# Designing a minibinder for a Halobacillus copper-binding protein

The target is a four-helix bundle copper-binding protein from Halobacillus. The site in question is mostly helical, with both nonpolar and charged side chains.

Target sequence: MANKSKDILLKKSNLLKECGDAYRYAVEVISKDSPTAEVICRSSAEICQNCAEECVDLESASSSKDPTYDMCLEYASLCEELLNYVHVTDKVKIEKTM

Starting binder, 90 residues: DDDDDDVADDFKKAWKKKWGVLRRYNREIIDLLKKHVDDDDDDDDDDDVDKELEKNVKELEEMLDEVKETEDKGEKIIERIVLRILKLLD

Folding the sequences together gives this model.
């Protein structure tokens, strides 16, 4: 394994950590019924999507196949599902309070 | 209502499937990182990279353990949201 391959793996592992942290934070703010939940879930999904795009750039420099890109997309999908649930809940709350 | 229970079950099933995929991918990445850390041991220029890789391996292993707890929390959050929606639609 060349030093370039190890550097790419390090960058990929950092991107994966970033995705996991973003998702866990989104779960935390939703579990607290925080008024910032929509903003946090949206930002977390964007972070994960950006990480996936960076994995694409890194894959063009790497010959090895690994699931980092797919994992970043799965985290982004999880964040978007949380965002969708927040939107539905907020819409129902607004109708009830009217 | 029976239709409302089916919706909650569908959400839980989809959620568990996504977490199953994430768990498998996490293990693959952790194994790959450990292999590179163990195989590259004689080059002084790589000491800082090796240290960061070891740090990331440890954090990803902790994250894998937390994925189980986060999966359970997320599942309960989704159930709570679905039940909240169903209650308000009644």
């Amino acid at each position: 394994m060349a030093n370039k391959s190890k550097d790419i793996l390090l960058k990929k592992s950092n991107l994966l950590k970033e995705c996991g942290d973003a998702y866990r934070y989104a779960v935390e703010v939703i579990s607290k019924d925080s008024p910032t939940a929509e903003v946090i879930c949206r930002s977390s999904a964007e972070i994960c999507q950006n990480c996936a795009e960076e994995c694409v750039d890194l894959e063009s420099a790497s010959s090895s196949k690994d699931p980092t890109y797919d994992m970043c997309l799965e985290y982004a999908s999880l964040c978007e599902e949380l965002l969708n649930y927040v939107h539905v809940t907020d819409k129902v709350k607004i109708e009830k309070t009217m | 209502d029976d239709d409302d229970d089916d919706v909650a079950d569908d959400f839980k099933k989809a959620w568990k499937k996504k977490w199953g995929v994430l768990r498998r991918y996490n293990r693959e990445i952790i194994d790959l990182l450990k292999k590179h850390v163990d195989d590259d041991d004689d080059d002084d220029d790589d000491d800082d990279v090796d240290k960061e890789l070891e740090k990331n391996v440890k954090e990803l292993e902790e994250m894998l353990d937390e994925v189980k707890e986060t999966e359970d929390k997320g599942e309960k959050i989704i159930e709570r949201i679905v039940l909240r929606i169903l209650k308000l639609l009644d």

The structures and binding effects described here come from computation, and none has been measured. Every substitution is in the binder, and each variant is compared with the parent sequence, meaning the best design so far.

## I81E

I81 lies in the binder's second helix and has no assignable contacts, since the starting design cannot be placed reliably. Does I81E gain or lose predicted affinity?

It gains, and becomes the parent sequence. The glutamate packs against target Y85 and hydrogen-bonds to T89, which may settle the pose despite the like charge of target D33 nearby.

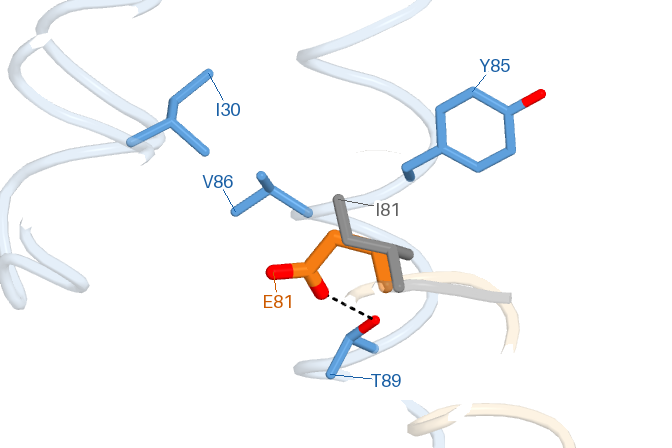
I81E near target I30, Y85, V86 and T89, with the old side chain gray, the new one orange and target residues blue. The close-ups each come from a single predicted structure, whose polar contacts are dashed; a bond that most other predictions lack is treated as absent in the text.

## N56A/D90Q

N56, in the second helix, hydrogen-bonds to target S13 and N14, while terminal D90 has no lasting contact. Does N56A/D90Q help or harm predicted binding?

It harms it badly, leaving no reliable pose. Lost hydrogen bonds could matter here, but neither substitution can be blamed alone.

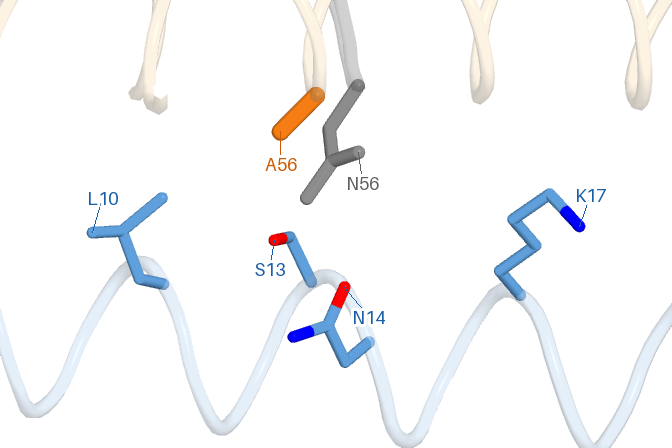
N56A with target L10, S13, N14 and K17.

## L22P/R80D

First-helix L22 rests on target M71, E74, Y75 and L78. Second-helix R80 hydrogen-bonds to the backbone of target I30 and S31. True or false: L22P/R80D is predicted to bind less well than the parent sequence?

True, far less well, and its placement becomes uncertain. Proline tends to break helices, and aspartate cannot replace arginine as a hydrogen-bond donor, so either could be responsible.

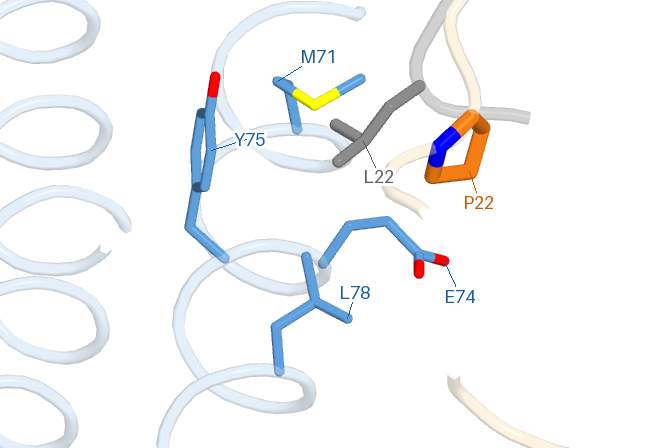
L22P with target M71, E74, Y75 and L78.

## L60T/L89M

In the second helix, L60 grazes target L16 and L89 grazes target V92. How does L60T/L89M change predicted binding?

It erodes it severely, and no dependable pose remains. Such light contacts explain little, although threonine suits a helix less well than leucine.

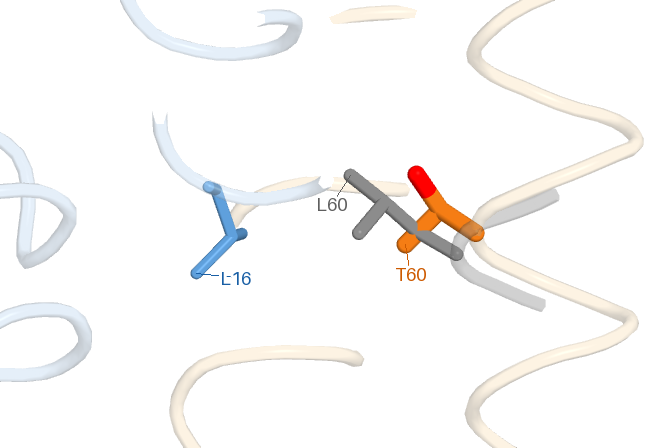
L60T beside target L16.

## E71N/I78V

Also in the second helix, E71 has no persistent partner and I78 leans on target Y85. Should E71N/I78V be avoided?

No, it boosts predicted binding and is carried forward. V78 stays on target Y85, while N71 packs against and hydrogen-bonds to target Y23. Binder E66, V67 and T70 pick up target R24, Y75 and V27, respectively, as W19 loses contacts. Closer seating of the second helix may explain the pair's gain.

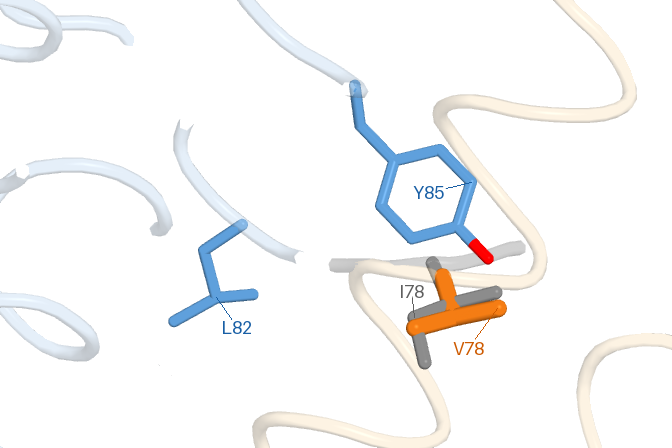
I78V with target L82 and Y85.

## N71W/L89D

Binder N71 hydrogen-bonds to target Y23, and L89 now packs against target V92. Is N71W/L89D expected to gain or lose affinity?

It loses affinity. Tryptophan only brushes target Y23, aspartate finds no stable partner, and binder R80 lets go of the target's I30 backbone. Both new residues seem poorly matched to the contacts they inherit.

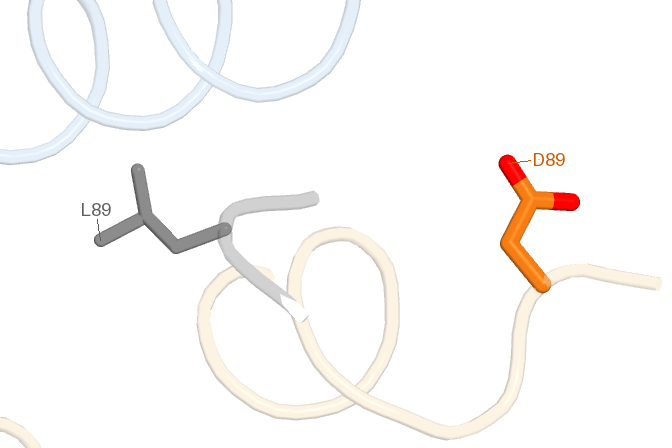
L89D, with the old binder overlaid on the new pose and no target residue near enough to draw.

## I85L/L88T

Late in the second helix, I85 touches target V88 and T89. L88 packs against target V92 and K93, with a backbone hydrogen bond to K96. Does I85L/L88T help or harm binding in the model?

It does great harm. L85 shifts to target T89 and V92, T88 makes only faint contact, and binder I77 and R80 lose their holds. The pair probably loosens this whole end of the helix.

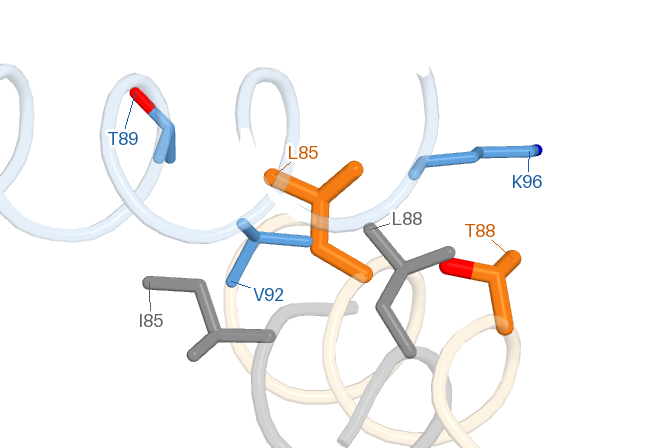
I85L/L88T with target T89, V92 and K96, the old binder overlaid on the new pose.

## Y25M/I29F

In the first helix, Y25 lies against target P67, D70, M71 and E74, and I29 against target L16, D66, P67 and M71. True or false: Y25M/I29F lowers predicted affinity?

False; predicted affinity rises, and this becomes the parent sequence. M25 keeps the tyrosine's partners, while F29 additionally reaches target L9, S13 and T68. The ring plausibly fills this largely nonpolar patch better, though methionine may contribute too.

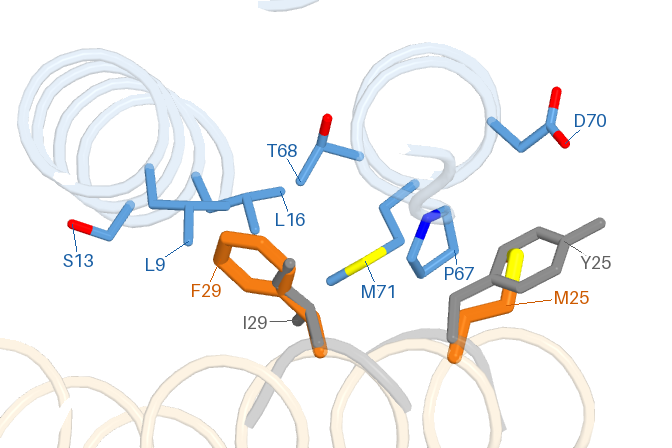
Y25M/I29F with target L9, S13, L16, P67, T68, D70 and M71.

## L88S/L89I

Both binder leucines meet target V92, and L88 also engages target K93 and K96. What does L88S/L89I do to computed binding?

It weakens it. Serine just skims target K96, and isoleucine keeps no regular contact. As with threonine earlier, a small polar residue at 88 seems to cover too little surface, though neither is tested alone.

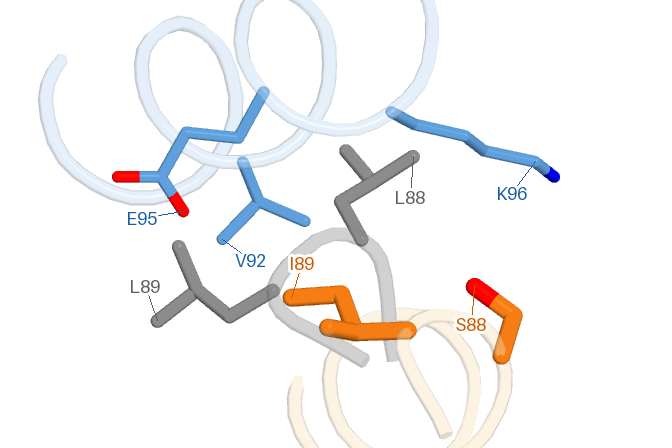
L88S/L89I with target V92, E95 and K96, the old binder overlaid on the new pose.

## L60Q

In the current parent sequence, L60 packs against target S13 and K17. Should L60Q be avoided?

Yes, predicted binding drops sharply. The binder adopts a different pose, in which glutamine hydrogen-bonds to target Y23. Leucine's nonpolar bulk probably helps maintain the parent arrangement, consistent with the earlier L60T variant.

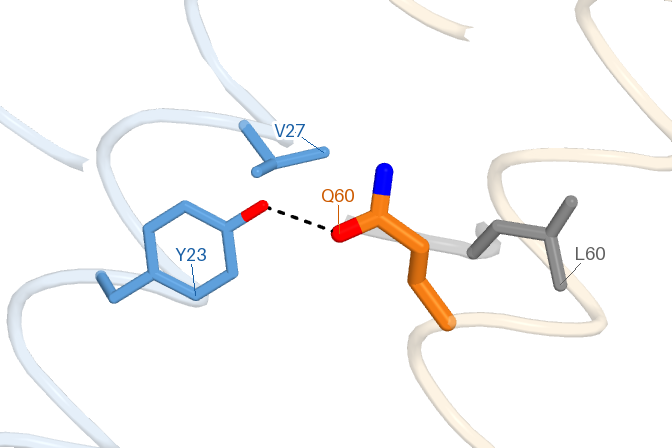
L60Q with target Y23 and V27, the old binder overlaid on the new pose.

## L60V/N71I

Binder L60 sits on target S13 and K17, and N71 hydrogen-bonds to target Y23. Does L60V/N71I gain or lose modelled affinity?

It loses. Valine hardly reaches target S13, and isoleucine touches target Y23 without the hydrogen bond. Position 60 may need leucine's length as well as its nonpolar character, but the change at 71 could also account for the loss.

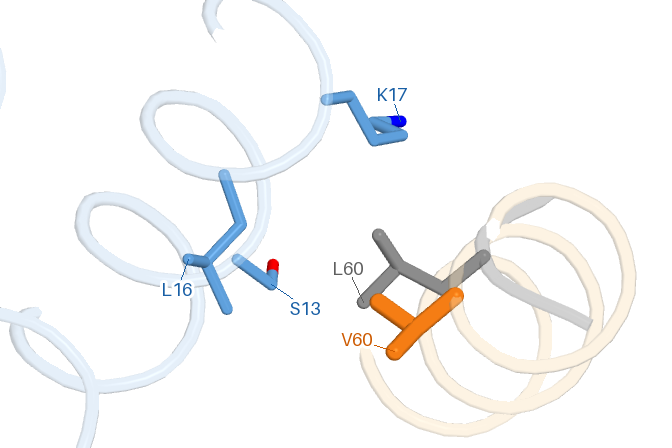
L60V with target S13, L16 and K17.

## D4Y/K18M

In the first helix, D4 has no regular partner. K18 forms salt bridges with target E74 and E81, hydrogen-bonds to S77 and packs against L78. Is D4Y/K18M predicted to help or harm?

It harms binding. Y4 reaches target V92, and M18 packs against target S77, L78 and E81 without lysine's polar bonds. Losing those bonds is a plausible cause, though binder I77 and R80 also lose contacts.

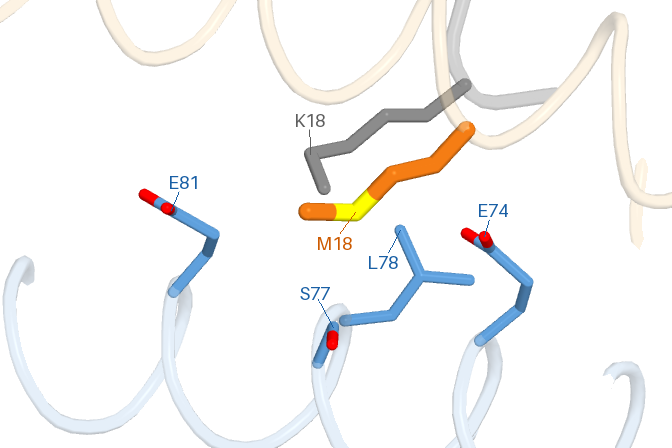
K18M with target E74, S77, L78 and E81.

## K18Q/L32K

Binder K18 bonds to target E74, S77 and E81, while first-helix L32 lightly touches target L9 and D66. True or false: K18Q/L32K is expected to bind less well than the parent sequence?

False; it is expected to bind about as well, and is not adopted. Q18 hydrogen-bonds to target E74 and S77, and K32 has no settled contact. Alongside the methionine variant, this suggests that hydrogen bonding matters more than charge at 18.

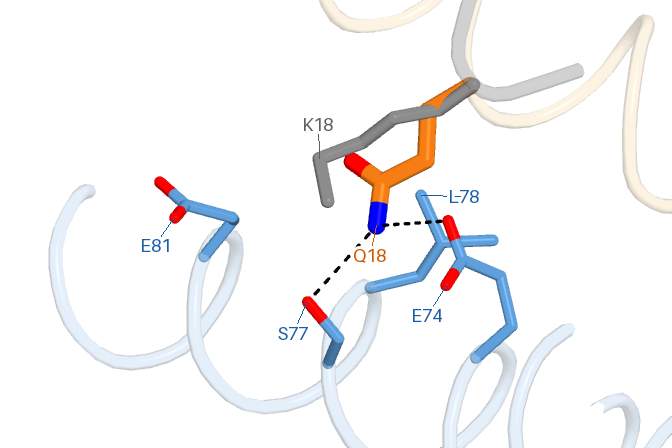
K18Q with target E74, S77, L78 and E81.

## D40E

D40, in the loop between the binder's helices, forms a salt bridge with target K6. How does D40E affect predicted binding?

It leaves binding essentially as is, so the parent sequence stays. The salt bridge disappears, as do some distant contacts of binder I85 and L88. An exposed ion pair on a loop may simply be worth little.

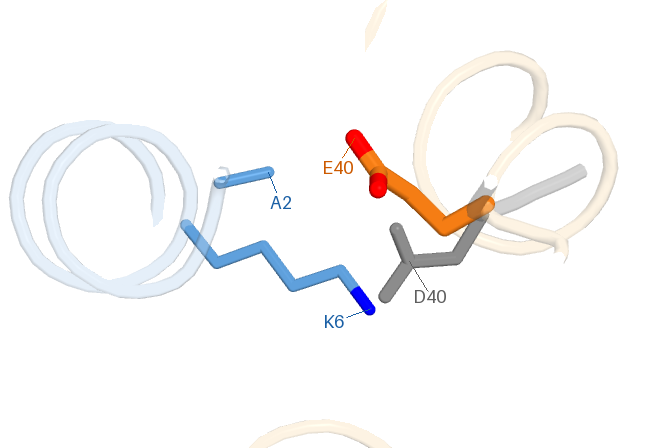
D40E with target A2 and K6.

## F29I/L53A

Binder F29 spans the patch around target L9, L16 and M71, and second-helix L53 packs against target K6, L9 and L10. Should F29I/L53A be avoided?

Yes, computed binding falls. Isoleucine gives up target L9, S13 and D66, and alanine scarcely meets target L10. Both substitutions strip packing from around target L9, the likely cost.

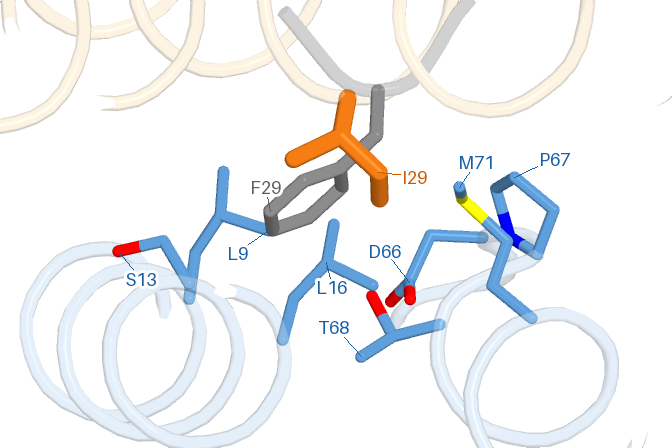
F29I with target L9, S13, L16, D66, P67, T68 and M71.

## E59K/L89M

Second-helix E59 forms a salt bridge with target K17, and binder L89 rests on target V92. Does E59K/L89M gain or lose predicted affinity?

Neither; affinity is roughly conserved, and the parent sequence is kept. K59 still packs against target K17, and M89 touches target V92 and K96. The salt bridge seems dispensable, and methionine's acceptance here casts more suspicion on L60T in the earlier pairing.

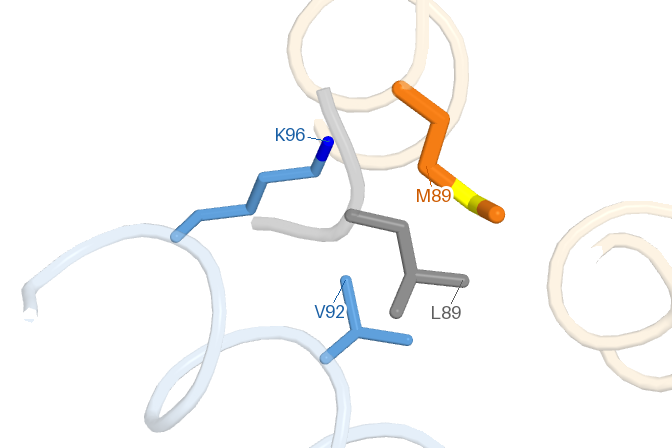
L89M with target V92 and K96, the old binder overlaid on the new pose.

## N56A/V67L

Binder N56 hydrogen-bonds to target S13 and N14, and second-helix V67 packs against target R24 and Y75. Does N56A/V67L help or harm modelled binding?

It helps, and is carried forward. A56 only brushes target L10 and S13, while L67 adds target Y23 to its partners. Leucine's reach may supply the gain, and both new residues favor helices. The hydrogen bonds of N56 are evidently unnecessary here, so the earlier N56A/D90Q loss may reflect D90Q or a different parent sequence.

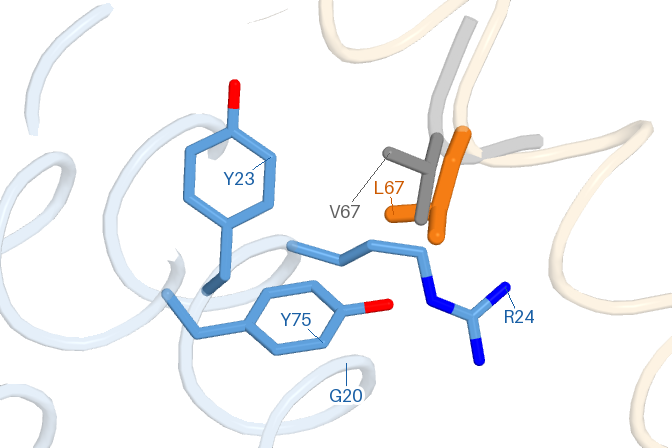
V67L with target G20, Y23, R24 and Y75.

## F11I/E52K

First-helix F11 packs against target Y85, and second-helix E52 against target L10. True or false: F11I/E52K is predicted to bind less well than the parent sequence?

True, and it is set aside. K52 keeps its contact with target L10, but I11 barely reaches target Y85. Lost aromatic packing is a reasonable explanation, although the charge reversal may also count.

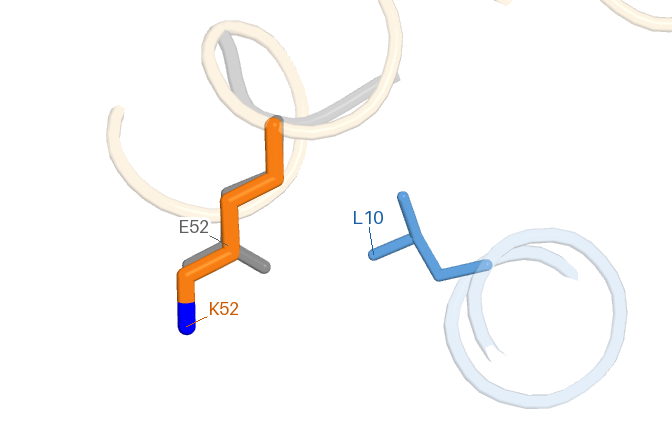
E52K beside target L10.

## What does this target want from a binder?

The best design carries Y25M/I29F/N56A/V67L/E71N/I78V/I81E. It has a confidently modelled interface and is predicted to bind far better than the start.

Final sequence: DDDDDDVADDFKKAWKKKWGVLRRMNREFIDLLKKHVDDDDDDDDDDDVDKELEKAVKELEEMLDELKETNDKGEKIVEREVLRILKLLD

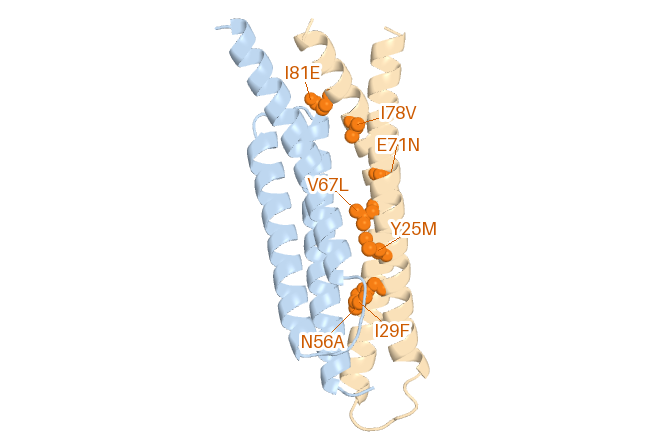
The final complex, with the target pale blue, the binder pale orange and side chains that differ from the start as orange spheres.

The predictions favor broad nonpolar packing from both helices, though most of the evidence comes from paired substitutions. In the binder's first helix, that means phenylalanine at 29 among target L9, L16 and M71, an aromatic at 11 against target Y85, and W15, L22 and M25 along the surface around target M71 and L78. In the second helix, it means leucines at 53, 60, 67 and 88, facing target L10, S13, Y23 and V92, respectively.

Polar residues are favored at particular spots: lysine or glutamine at 18 near target S77, arginine at 80 on the backbone of target I30 and S31, and glutamate at 81 against target Y85. Asparagine at 71 fares better than the variants with bulky nonpolar replacements, although it has no steady contact in the final model. The salt bridges from binder 40 and 59 appear optional.

The predictions argue against proline within a contact helix, smaller side chains at 11, 29, 53 and 88, and, most directly, replacing the leucine at 60 with a polar residue.